# Side-chain substitutions in a minibinder against a lipocalin-like protein

The target is a lipocalin-like domain-containing protein from Xanthocytophaga.

Target sequence: MRQFRQLFLLAILALTVFACSKDDDPSPSTKADLLASKKWKIQSLTINNPLVLDTVNGQPVAPTDWYNNVLGDCEKDDIISFRNDGNKIYTAEDVGTACPGSTSAIWQVGSWVLSSDETEIYLSNGFIASYYIAYFYGVSISESWKITQLDNSKLEVTFPIGGGRSFTYTFIAVE

Starting binder sequence: DKVTAIYPRHELDENGEIQLRITVVVGGKPYSVVFGKEEIYKVKVDADSPADARLVREAVIKILKIMGKPVDESEEN

Structure prediction before any mutation:
Amino acid sequence: MRQFRQLFLLAILALTVFACSKDDDPSPSTKADLLASKKWKIQSLTINNPLVLDTVNGQPVAPTDWYNNVLGDCEKDDIISFRNDGNKIYTAEDVGTACPGSTSAIWQVGSWVLSSDETEIYLSNGFIASYYIAYFYGVSISESWKITQLDNSKLEVTFPIGGGRSFTYTFIAVE
Amino acid sequence: DKVTAIYPRHELDENGEIQLRITVVVGGKPYSVVFGKEEIYKVKVDADSPADARLVREAVIKILKIMGKPVDESEEN
């Protein structure tokens, strides 16, 4: 009885060691699948330490809320999609007011990849608000978004622009 | 006049290939420059005036550099 228990415990330990030592199959990412399962509409864009963008009547204009005070109307209606079907492609689609010079409903196409810990989204070709910020205000652009919230209804990301400043996008799921 | 907006867009062309359209707004008028598959970016601008052409060209060159694209800034055709 005691020897049989010892052999049984060793067999259980060996099975657990063998199971823990092998990871031959790639595990599907739950964050990548969630990103790909939804279409994402921009809801907000905020900055944690605002820049002075203008001076009006001797008063600085330094909005925290860039969605309402800086983005053009054509930048507020757009929808982002992520593919996770062997091709890591993201697209942005114009579903409302077209921006000047627009000739295509799909106006942004690039690749995306999650960091190994799934805390960051790396985007090729950038995103229009990032280039607008860099062009007009001389700040740096991050090539990655840090995920701060992702669930079935919301995607929240941050990206730094230097000087202890960062932007936060929020997106809502619209499908 | 000055640049009041810029819209760099990675669009699909009629053949389903990615092209870069950079639209620059000067004096309320949009000007677009389109690039396909380029090894080096040469900016040519057709605008209503030489002043607008210069502003648009400077803006397009600036945004291409921000995007990390190699640019040929020579003005020869």
């Amino acid at each position: 009885m005691r020897q049989f228990r010892q052999l049984f415990l060793l067999a259980i330990l060996a099975l657990t060691v063998f199971a823990c030592s092998k990871d031959d199959d790639p595990s599907p990412s739950t964050k990548a699948d969630l990103l790909a399962s939804k279409k994402w509409k921009i809801q907000s864009l905020t900055i944690n330490n605002p820049l002075v963008l203008d001076t009006v009547n001797g008063q600085p204009v330094a909005p925290t809320d860039w969605y309402n005070n800086v983005l053009g109307d054509c930048e507020k209606d757009d929808i982002i999609s992520f593919r996770n079907d062997g091709n890591k492609i993201y697209t942005a689609e114009d579903v409302g007011t077209a921006c000047p010079g627009s000739t295509s409903a799909i106006w942004q196409v690039g690749s995306w990849v999650l960091s190994s810990d799934e805390t960051e989204i790396y985007l090729s070709n950038g995103f229009i608000a990032s280039y607008y910020i860099a062009y007009f205000y001389g700040v740096s652009i991050s090539e990655s978004w840090k995920i701060t919230q992702l669930d079935n209804s919301k995607l929240e990301v941050t990206f730094p622009i230097g000087g202890g400043r960062s932007f936060t996008y929020t997106f809502i799921a619209v499908e | 006049d000055k640049v009041t907006a810029i819209y760099p867009r990675h669009e699909l062309d009629e053949n389903g290939e990615i092209q870069l359209r950079i639209t620059v707004v000067v004096g309320g008028k949009p000007y677009s420059v389109v690039f396909g598959k380029e090894e080096i970016y040469k900016v040519k601008v057709d605008a209503d005036s030489p002043a607008d052409a210069r502003l648009v060209r400077e803006a397009v060159i600036k945004i291409l550099k921000i995007m990390g694209k190699p640019v040929d800034e020579s003005e020869e055709n």

All structures here are computed, and each effect comes from comparing the scores of predicted interfaces rather than from measurement.

## The second strand and its neighbors

The first variant changes the binder's isoleucine 18 to valine and is predicted to be neutral. Both side chains reach from the second strand to the target's Val109. Valine is one carbon smaller but still branched and hydrophobic, which seems sufficient for this contact. The starting design remains the parent sequence.

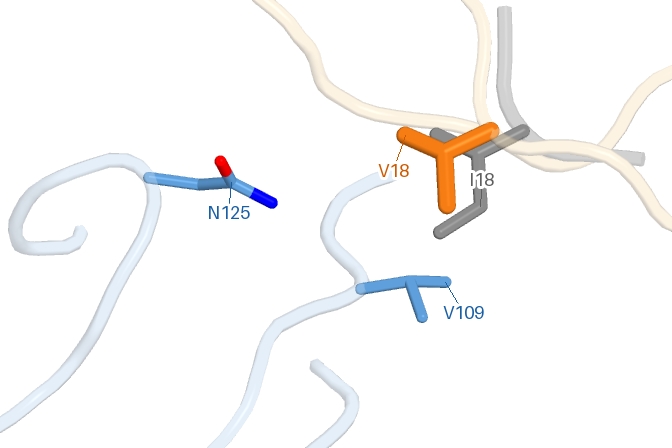
Isoleucine 18 to valine near the target's Val109 and Asn125, with the old side chain gray, the new one orange and target residues blue. Dashes in these pictures mark polar contacts in a single prediction; a bond that most other predictions lack is treated as absent in the text.

Substituting threonine 4 to tyrosine, alanine 5 to tyrosine and threonine 23 to glutamine weakens predicted binding. In the first strand, Tyr4 remains peripheral, while Tyr5 gains contact with the target's Glu75 and Tyr132. However, Gln23 only grazes the target's Pro100 and Gly101, where the compact threonine sits snugly. The binder's Tyr7 also leaves the target's Cys74 and Pro100, and its His10 loses backbone hydrogen bonding to the target's Trp107. These losses may outweigh the new packing, and the variant is dropped.

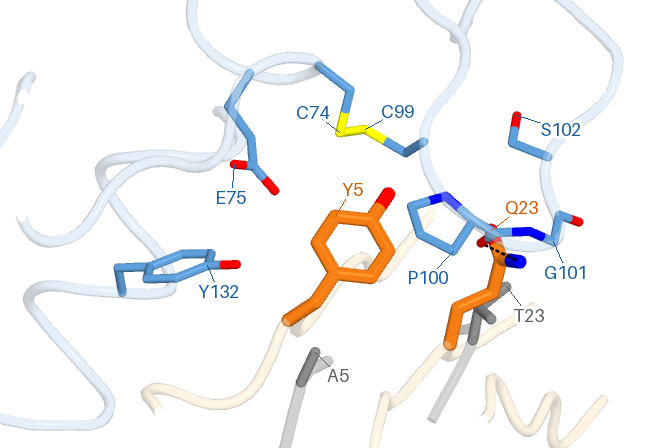
Alanine 5 to tyrosine and threonine 23 to glutamine, with the target's Glu75, Pro100, Gly101 and Tyr132.

## The helix and the sheet beside it

Changing lysine 62 to arginine is predicted to be strongly deleterious. From the binder's helix, Lys62 lies against the target's Tyr135 and hydrogen-bonds to its backbone. Arginine keeps the positive charge, yet the variant has no reliable modelled placement on the target. Its broad, flat tip may fit poorly where lysine's small amino group serves, so lysine stays.

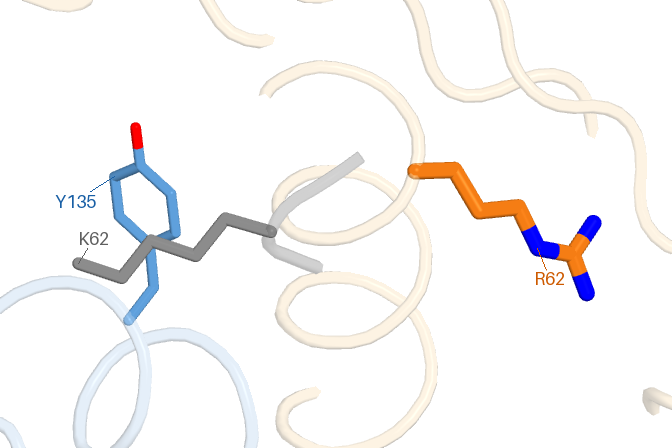
Lysine 62 to arginine beside the target's Tyr135, with the variant overlaid on the parent's pose.

With isoleucine 6 to glutamate, arginine 9 to lysine and glutamate 11 to tyrosine, the design is far inferior by the score. In the parent sequence, these first-strand residues all engage the target: Ile6 contacts Tyr135 and Phe136, Arg9 contacts Cys99 and Trp107, and Glu11 hydrogen-bonds to Thr103. A charge facing aromatic rings is a plausible liability, but the variant's pose is too uncertain to confirm this. None of the changes is kept.

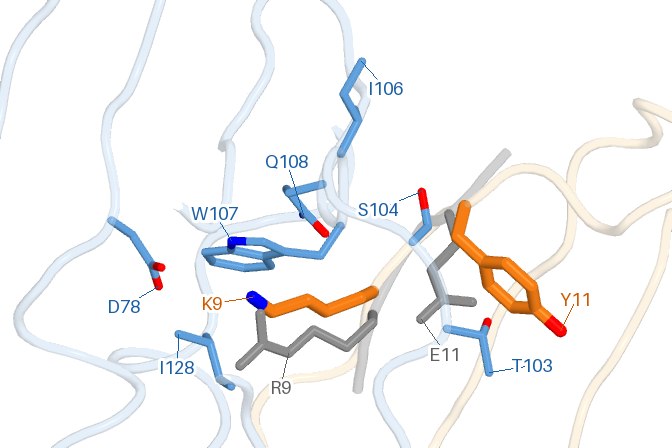
Arginine 9 to lysine and glutamate 11 to tyrosine, overlaid on the parent's pose near the target's Thr103, Ser104 and Trp107.

Predicted binding is weaker after threonine 4 to methionine, arginine 9 to tryptophan and glutamate 11 to leucine. Thr4 hardly engages the target, but leucine cannot reproduce the side-chain hydrogen bond from Glu11 to the target's Thr103, and tryptophan puts a rigid ring system where a flexible arginine lies. Without a dependable pose these explanations are tentative. The parent sequence stands.

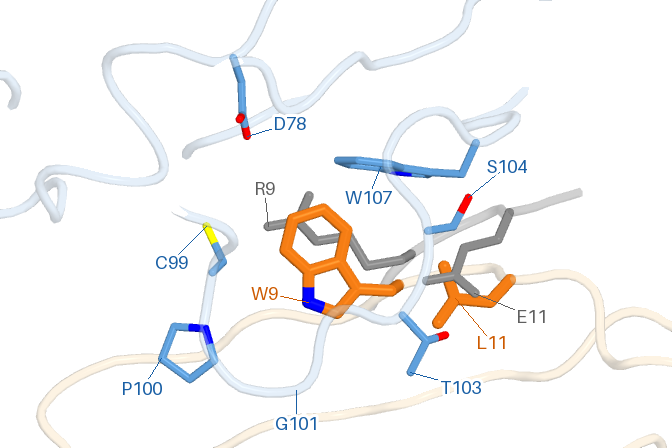
Arginine 9 to tryptophan and glutamate 11 to leucine, with the target's Cys99, Thr103 and Trp107.

Arginine 54 to lysine leaves predicted binding about the same and is not adopted. Neither residue at this helix position contacts the target consistently. The same two amino acids thus appear interchangeable here but not at position 62, which shows how much a conservative substitution depends on its surroundings.

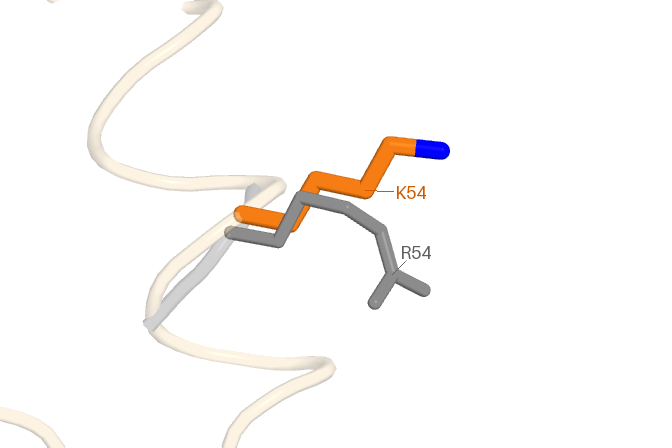
Arginine 54 to lysine, with no target residue near enough to draw.

Combining isoleucine 6 to glutamine, arginine 21 to tyrosine and serine 32 to isoleucine is predicted to be highly deleterious. Glutamine makes the contact with the target's Tyr135 and Phe136 more polar, and tyrosine replaces a second-strand arginine that hydrogen-bonds to the target's Thr103. Ser32, in the third strand, only brushes the target's Gly101. No convincing complex emerges to separate these effects, and the set is discarded.

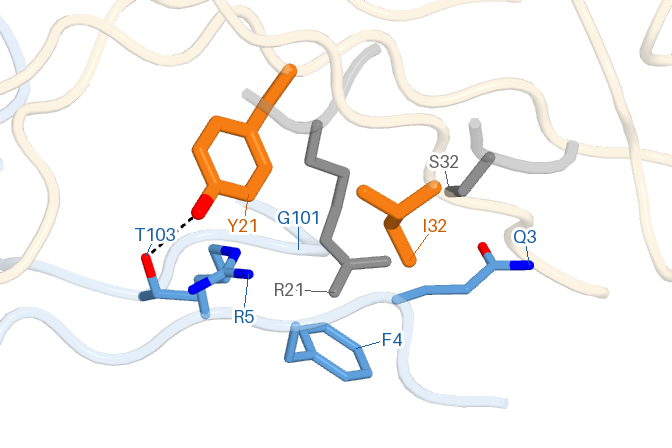
Arginine 21 to tyrosine and serine 32 to isoleucine, with the target's Gly101 and Thr103 and its Gln3, Phe4 and Arg5.

## Along the first strand

A variant with arginine 9 to tryptophan, histidine 10 to methionine and isoleucine 66 to aspartate is much inferior by the score, and its placement is unresolved. The binder's His10 pairs through its backbone with the target strand from Trp107 to Val109, and its side chain hydrogen-bonds to Gln108, a role poorly suited to methionine. Aspartate, meanwhile, brings a charge to the helix position facing the target's Tyr131, Ala134 and Tyr135. Either change, or the bulky Trp9, could be responsible. The parent sequence is unchanged.

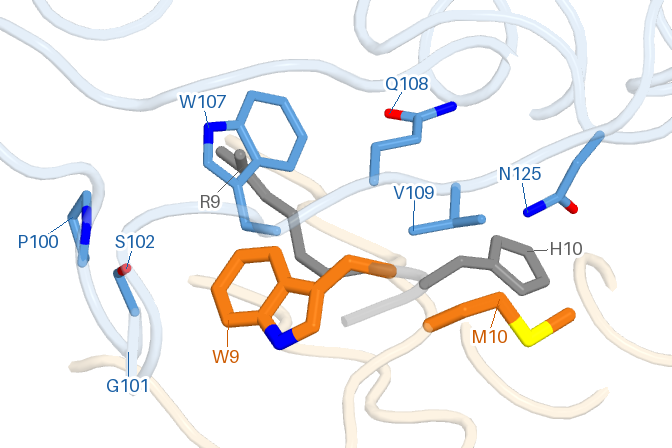
Arginine 9 to tryptophan and histidine 10 to methionine, near the target's Trp107, Gln108, Val109 and Asn125.

Together, alanine 5 to arginine, arginine 9 to glycine and aspartate 72 to leucine are predicted to be beneficial. Where Ala5 scarcely reaches the target, Arg5 lies along its Tyr132 and hydrogen-bonds to the backbone of its Val70. The binder's Ile6 also gains contact with Tyr132. Gly9 gives up packing against the target's Cys99 and Trp107, and loop position 72 has no lasting contact either way. The long reach of Arg5 is an attractive explanation, although it is not tested alone. This variant becomes the parent sequence.

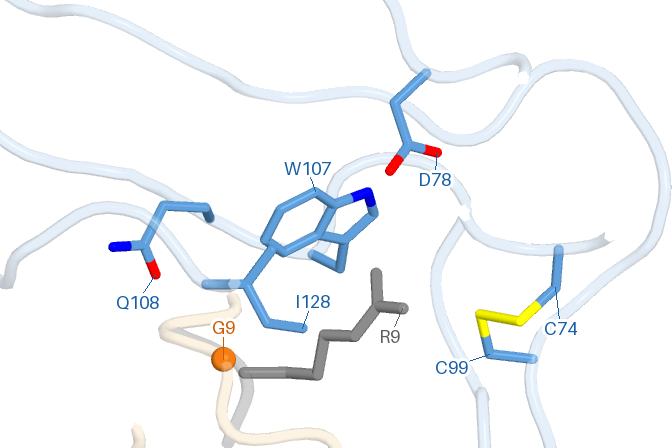
Arginine 9 to glycine, with the target's Cys99, Trp107 and Gln108.

Proline 8 to glutamate strengthens predicted binding and is carried forward. Glu8 keeps proline's contact with the target's Tyr131 but not with Ile128. The binder's Leu12 also leaves the target's Val109, and its His10 loses backbone pairing with Gln108, so the contacts do not explain the gain. Possibly the strand benefits from shedding proline, which restricts the backbone and lacks an amide hydrogen.

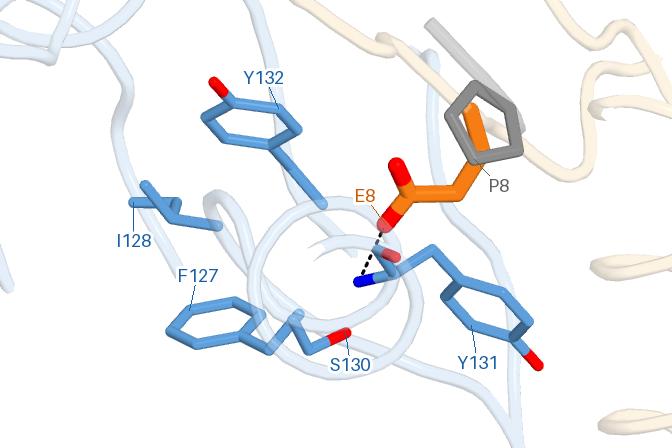
Proline 8 to glutamate beside the target's Ile128, Tyr131 and Tyr132.

Predicted binding is far weaker with leucine 12 to tyrosine, arginine 21 to histidine and alanine 59 to methionine, and no trustworthy pose is found. Leu12 has no persistent contact in this parent sequence. Arg21, however, hydrogen-bonds to the target's Thr103 and Gly101 backbone, which the shorter histidine may not reach. Methionine could also crowd the target's Tyr135, against which the helix's small Ala59 rests. All three are rejected.

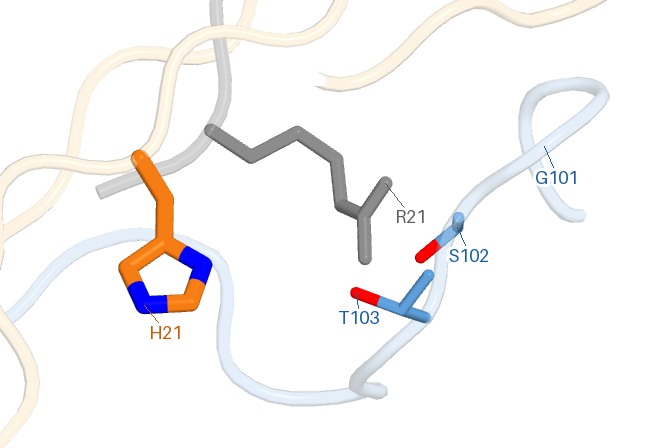
Arginine 21 to histidine near the target's Gly101, Ser102 and Thr103.

On its own, tyrosine 7 to serine is predicted to be severely deleterious. The tyrosine ring spans the target's Glu75, Cys99 and Pro100, whereas serine makes no stable contact, and the binder's Arg5 also loses its packing on the target's Tyr132. A new hydrogen bond from the binder's Glu8 to the target's Gln108 does not compensate. This position seems to need a large packing surface, and Tyr7 is retained.

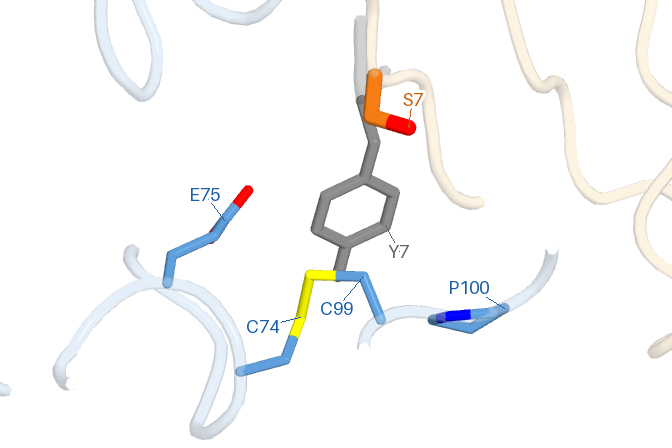
Tyrosine 7 to serine, with the target's Cys74, Glu75, Cys99 and Pro100.

The score is much inferior for valine 3 to tyrosine, glutamate 11 to arginine and isoleucine 18 to leucine. Val3, in the binder's opening loop, touches the target's Tyr135, while Ile18 now only skims its Val109. Glu11 hydrogen-bonds to the target's Thr103 and lies against Ser104 and Trp107. Reversing that charge is a reasonable suspect, as is the added bulk at position 3, but the pose is too doubtful to decide. The parent sequence stays.

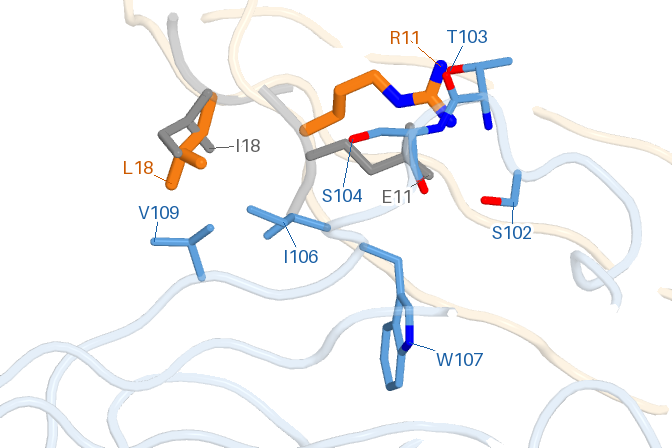
Glutamate 11 to arginine and isoleucine 18 to leucine, overlaid on the parent's pose near the target's Thr103, Trp107 and Val109.

## Around the target's tyrosine-rich helix

Aspartate 13 to asparagine, aspartate 48 to serine and isoleucine 66 to leucine yield a variant that is superior by the score. Position 13, in the first strand, and position 48, in a loop, stay clear of the target. Ile66 contacts the target's Ala134, and Leu66 extends this to Gly138 and Val139 in the following loop. Leucine branches farther from the backbone, which may suit this nonpolar patch, though removing two negative charges could also contribute. All three enter the parent sequence.

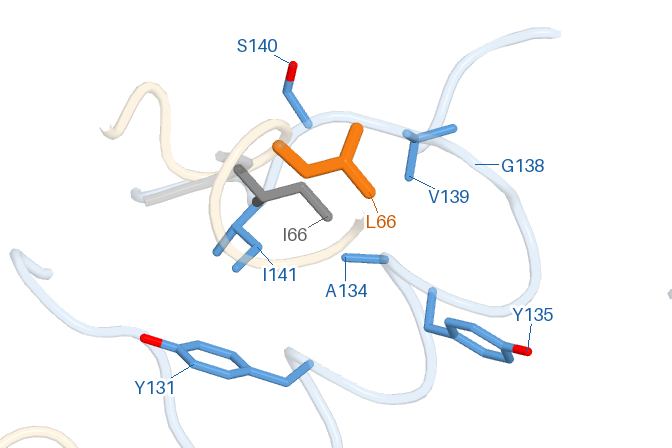
Isoleucine 66 to leucine, with the target's Ala134, Tyr135, Gly138 and Val139.

Aspartate 1 to glutamine, arginine 5 to aspartate and glutamate 8 to proline greatly weaken predicted binding. Position 1 has no regular contact. In this parent sequence Arg5 forms a salt bridge with the target's Glu75 alongside its Val70 and Tyr132 contacts. Aspartate forfeits these, only skirting Tyr132, and may be repelled by Glu75. Pro8 has little contact with the target's Tyr131 and reverses an earlier gain. The binder's Lys2 also loses a salt bridge to the target's Asp54. The variant is set aside.

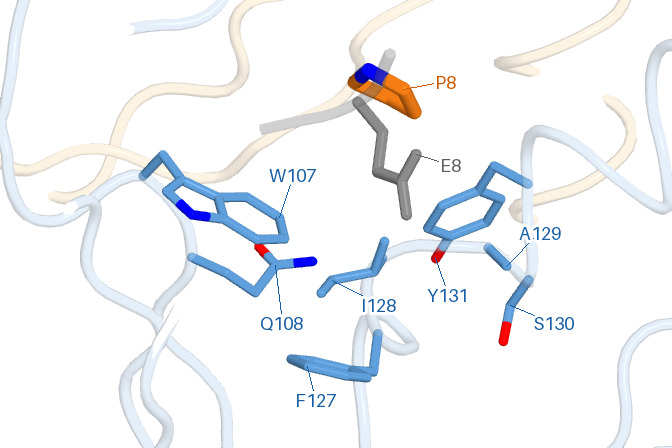
Glutamate 8 to proline near the target's Trp107, Ile128 and Tyr131.

The combination of isoleucine 22 to leucine, isoleucine 40 to valine and lysine 69 to leucine is predicted to be deleterious and is not kept. Leu22 contacts the target's Tyr131 from the second strand just as isoleucine does, and loop positions 40 and 69 make no consistent contact. The binder's Glu11 loses its hydrogen bond to the target's Thr103 backbone, but Lys2 and His10 gain bonds to the target, leaving no clear cause.

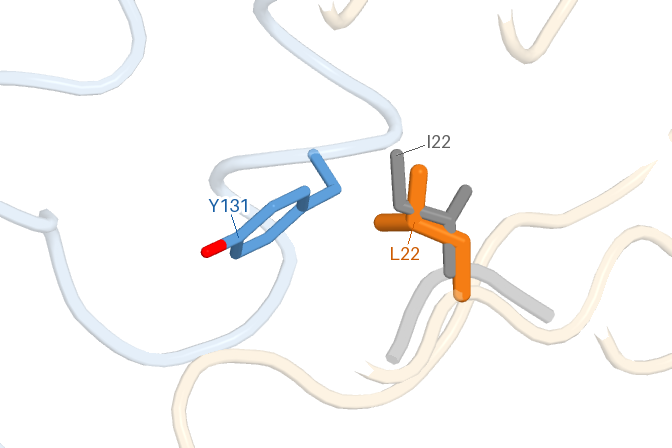
Isoleucine 22 to leucine beside the target's Tyr131.

Glutamate 8 to isoleucine, leucine 66 to glutamate and methionine 67 to asparagine make the design far inferior by the score. Ile8 still contacts the target's Tyr131, but Asn67 abandons methionine's packing on that ring. Glu66 loses the target's Ala134 and Val139, keeping Gly138 and adding a backbone hydrogen bond to Ser140. The binder's Thr4, His10 and Glu11 lose hydrogen bonds too. Polar residues probably suit this hydrophobic helix face poorly, and the parent sequence is retained.

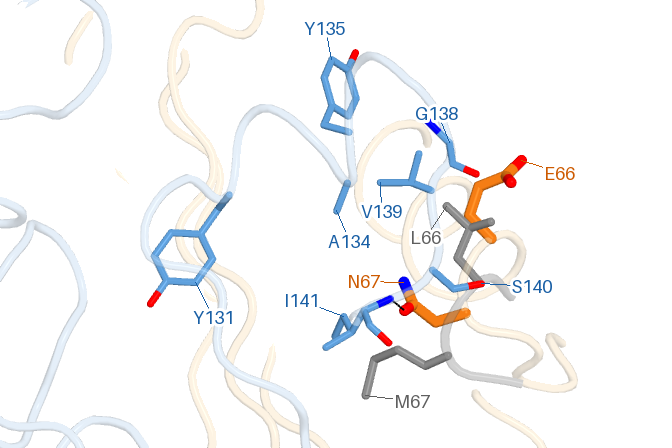
Leucine 66 to glutamate and methionine 67 to asparagine, with the target's Tyr131, Ala134, Val139 and Ser140.

## The interface as a whole

The best design carries Arg5, Glu8, Gly9, Asn13, Ser48, Leu66 and Leu72. It is far superior to the start by the score, and its interface is predicted with confidence.

Final binder sequence: DKVTRIYEGHELNENGEIQLRITVVVGGKPYSVVFGKEEIYKVKVDASSPADARLVREAVIKILKLMGKPVLESEEN

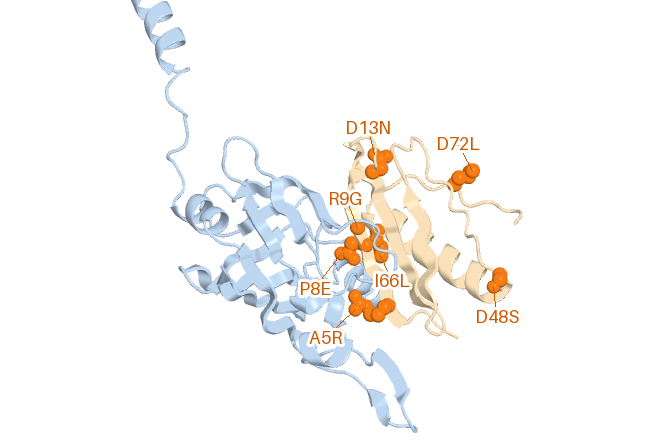
The final complex, with the target pale blue, the binder pale orange and side chains that differ from the start as orange spheres.

The predictions favor a binder that pairs a strand with the target's Trp107 to Val109, as His10 does, and covers the target's Tyr131 and Tyr135 with hydrophobic side chains such as Ile6, Ile22, Ile63 and Met67. Leu66 extends that cover to the target's Val139. Single substitutions give the clearest guidance on the binder: the large ring of tyrosine over serine at 7, glutamate over proline at 8, and lysine over arginine at 62. Positions 18 and 54 tolerate the conservative changes tried.

Grouped substitutions suggest, less firmly, a long positive side chain at binder position 5 facing the target's Glu75, a compact threonine at 23 against its Pro100, and Glu11 and Arg21 to hydrogen-bond with its Gly101 to Thr103 loop. They argue for avoiding aspartate at 5, bulky tryptophan at 9, and polar or acidic side chains at 6, 66 and 67.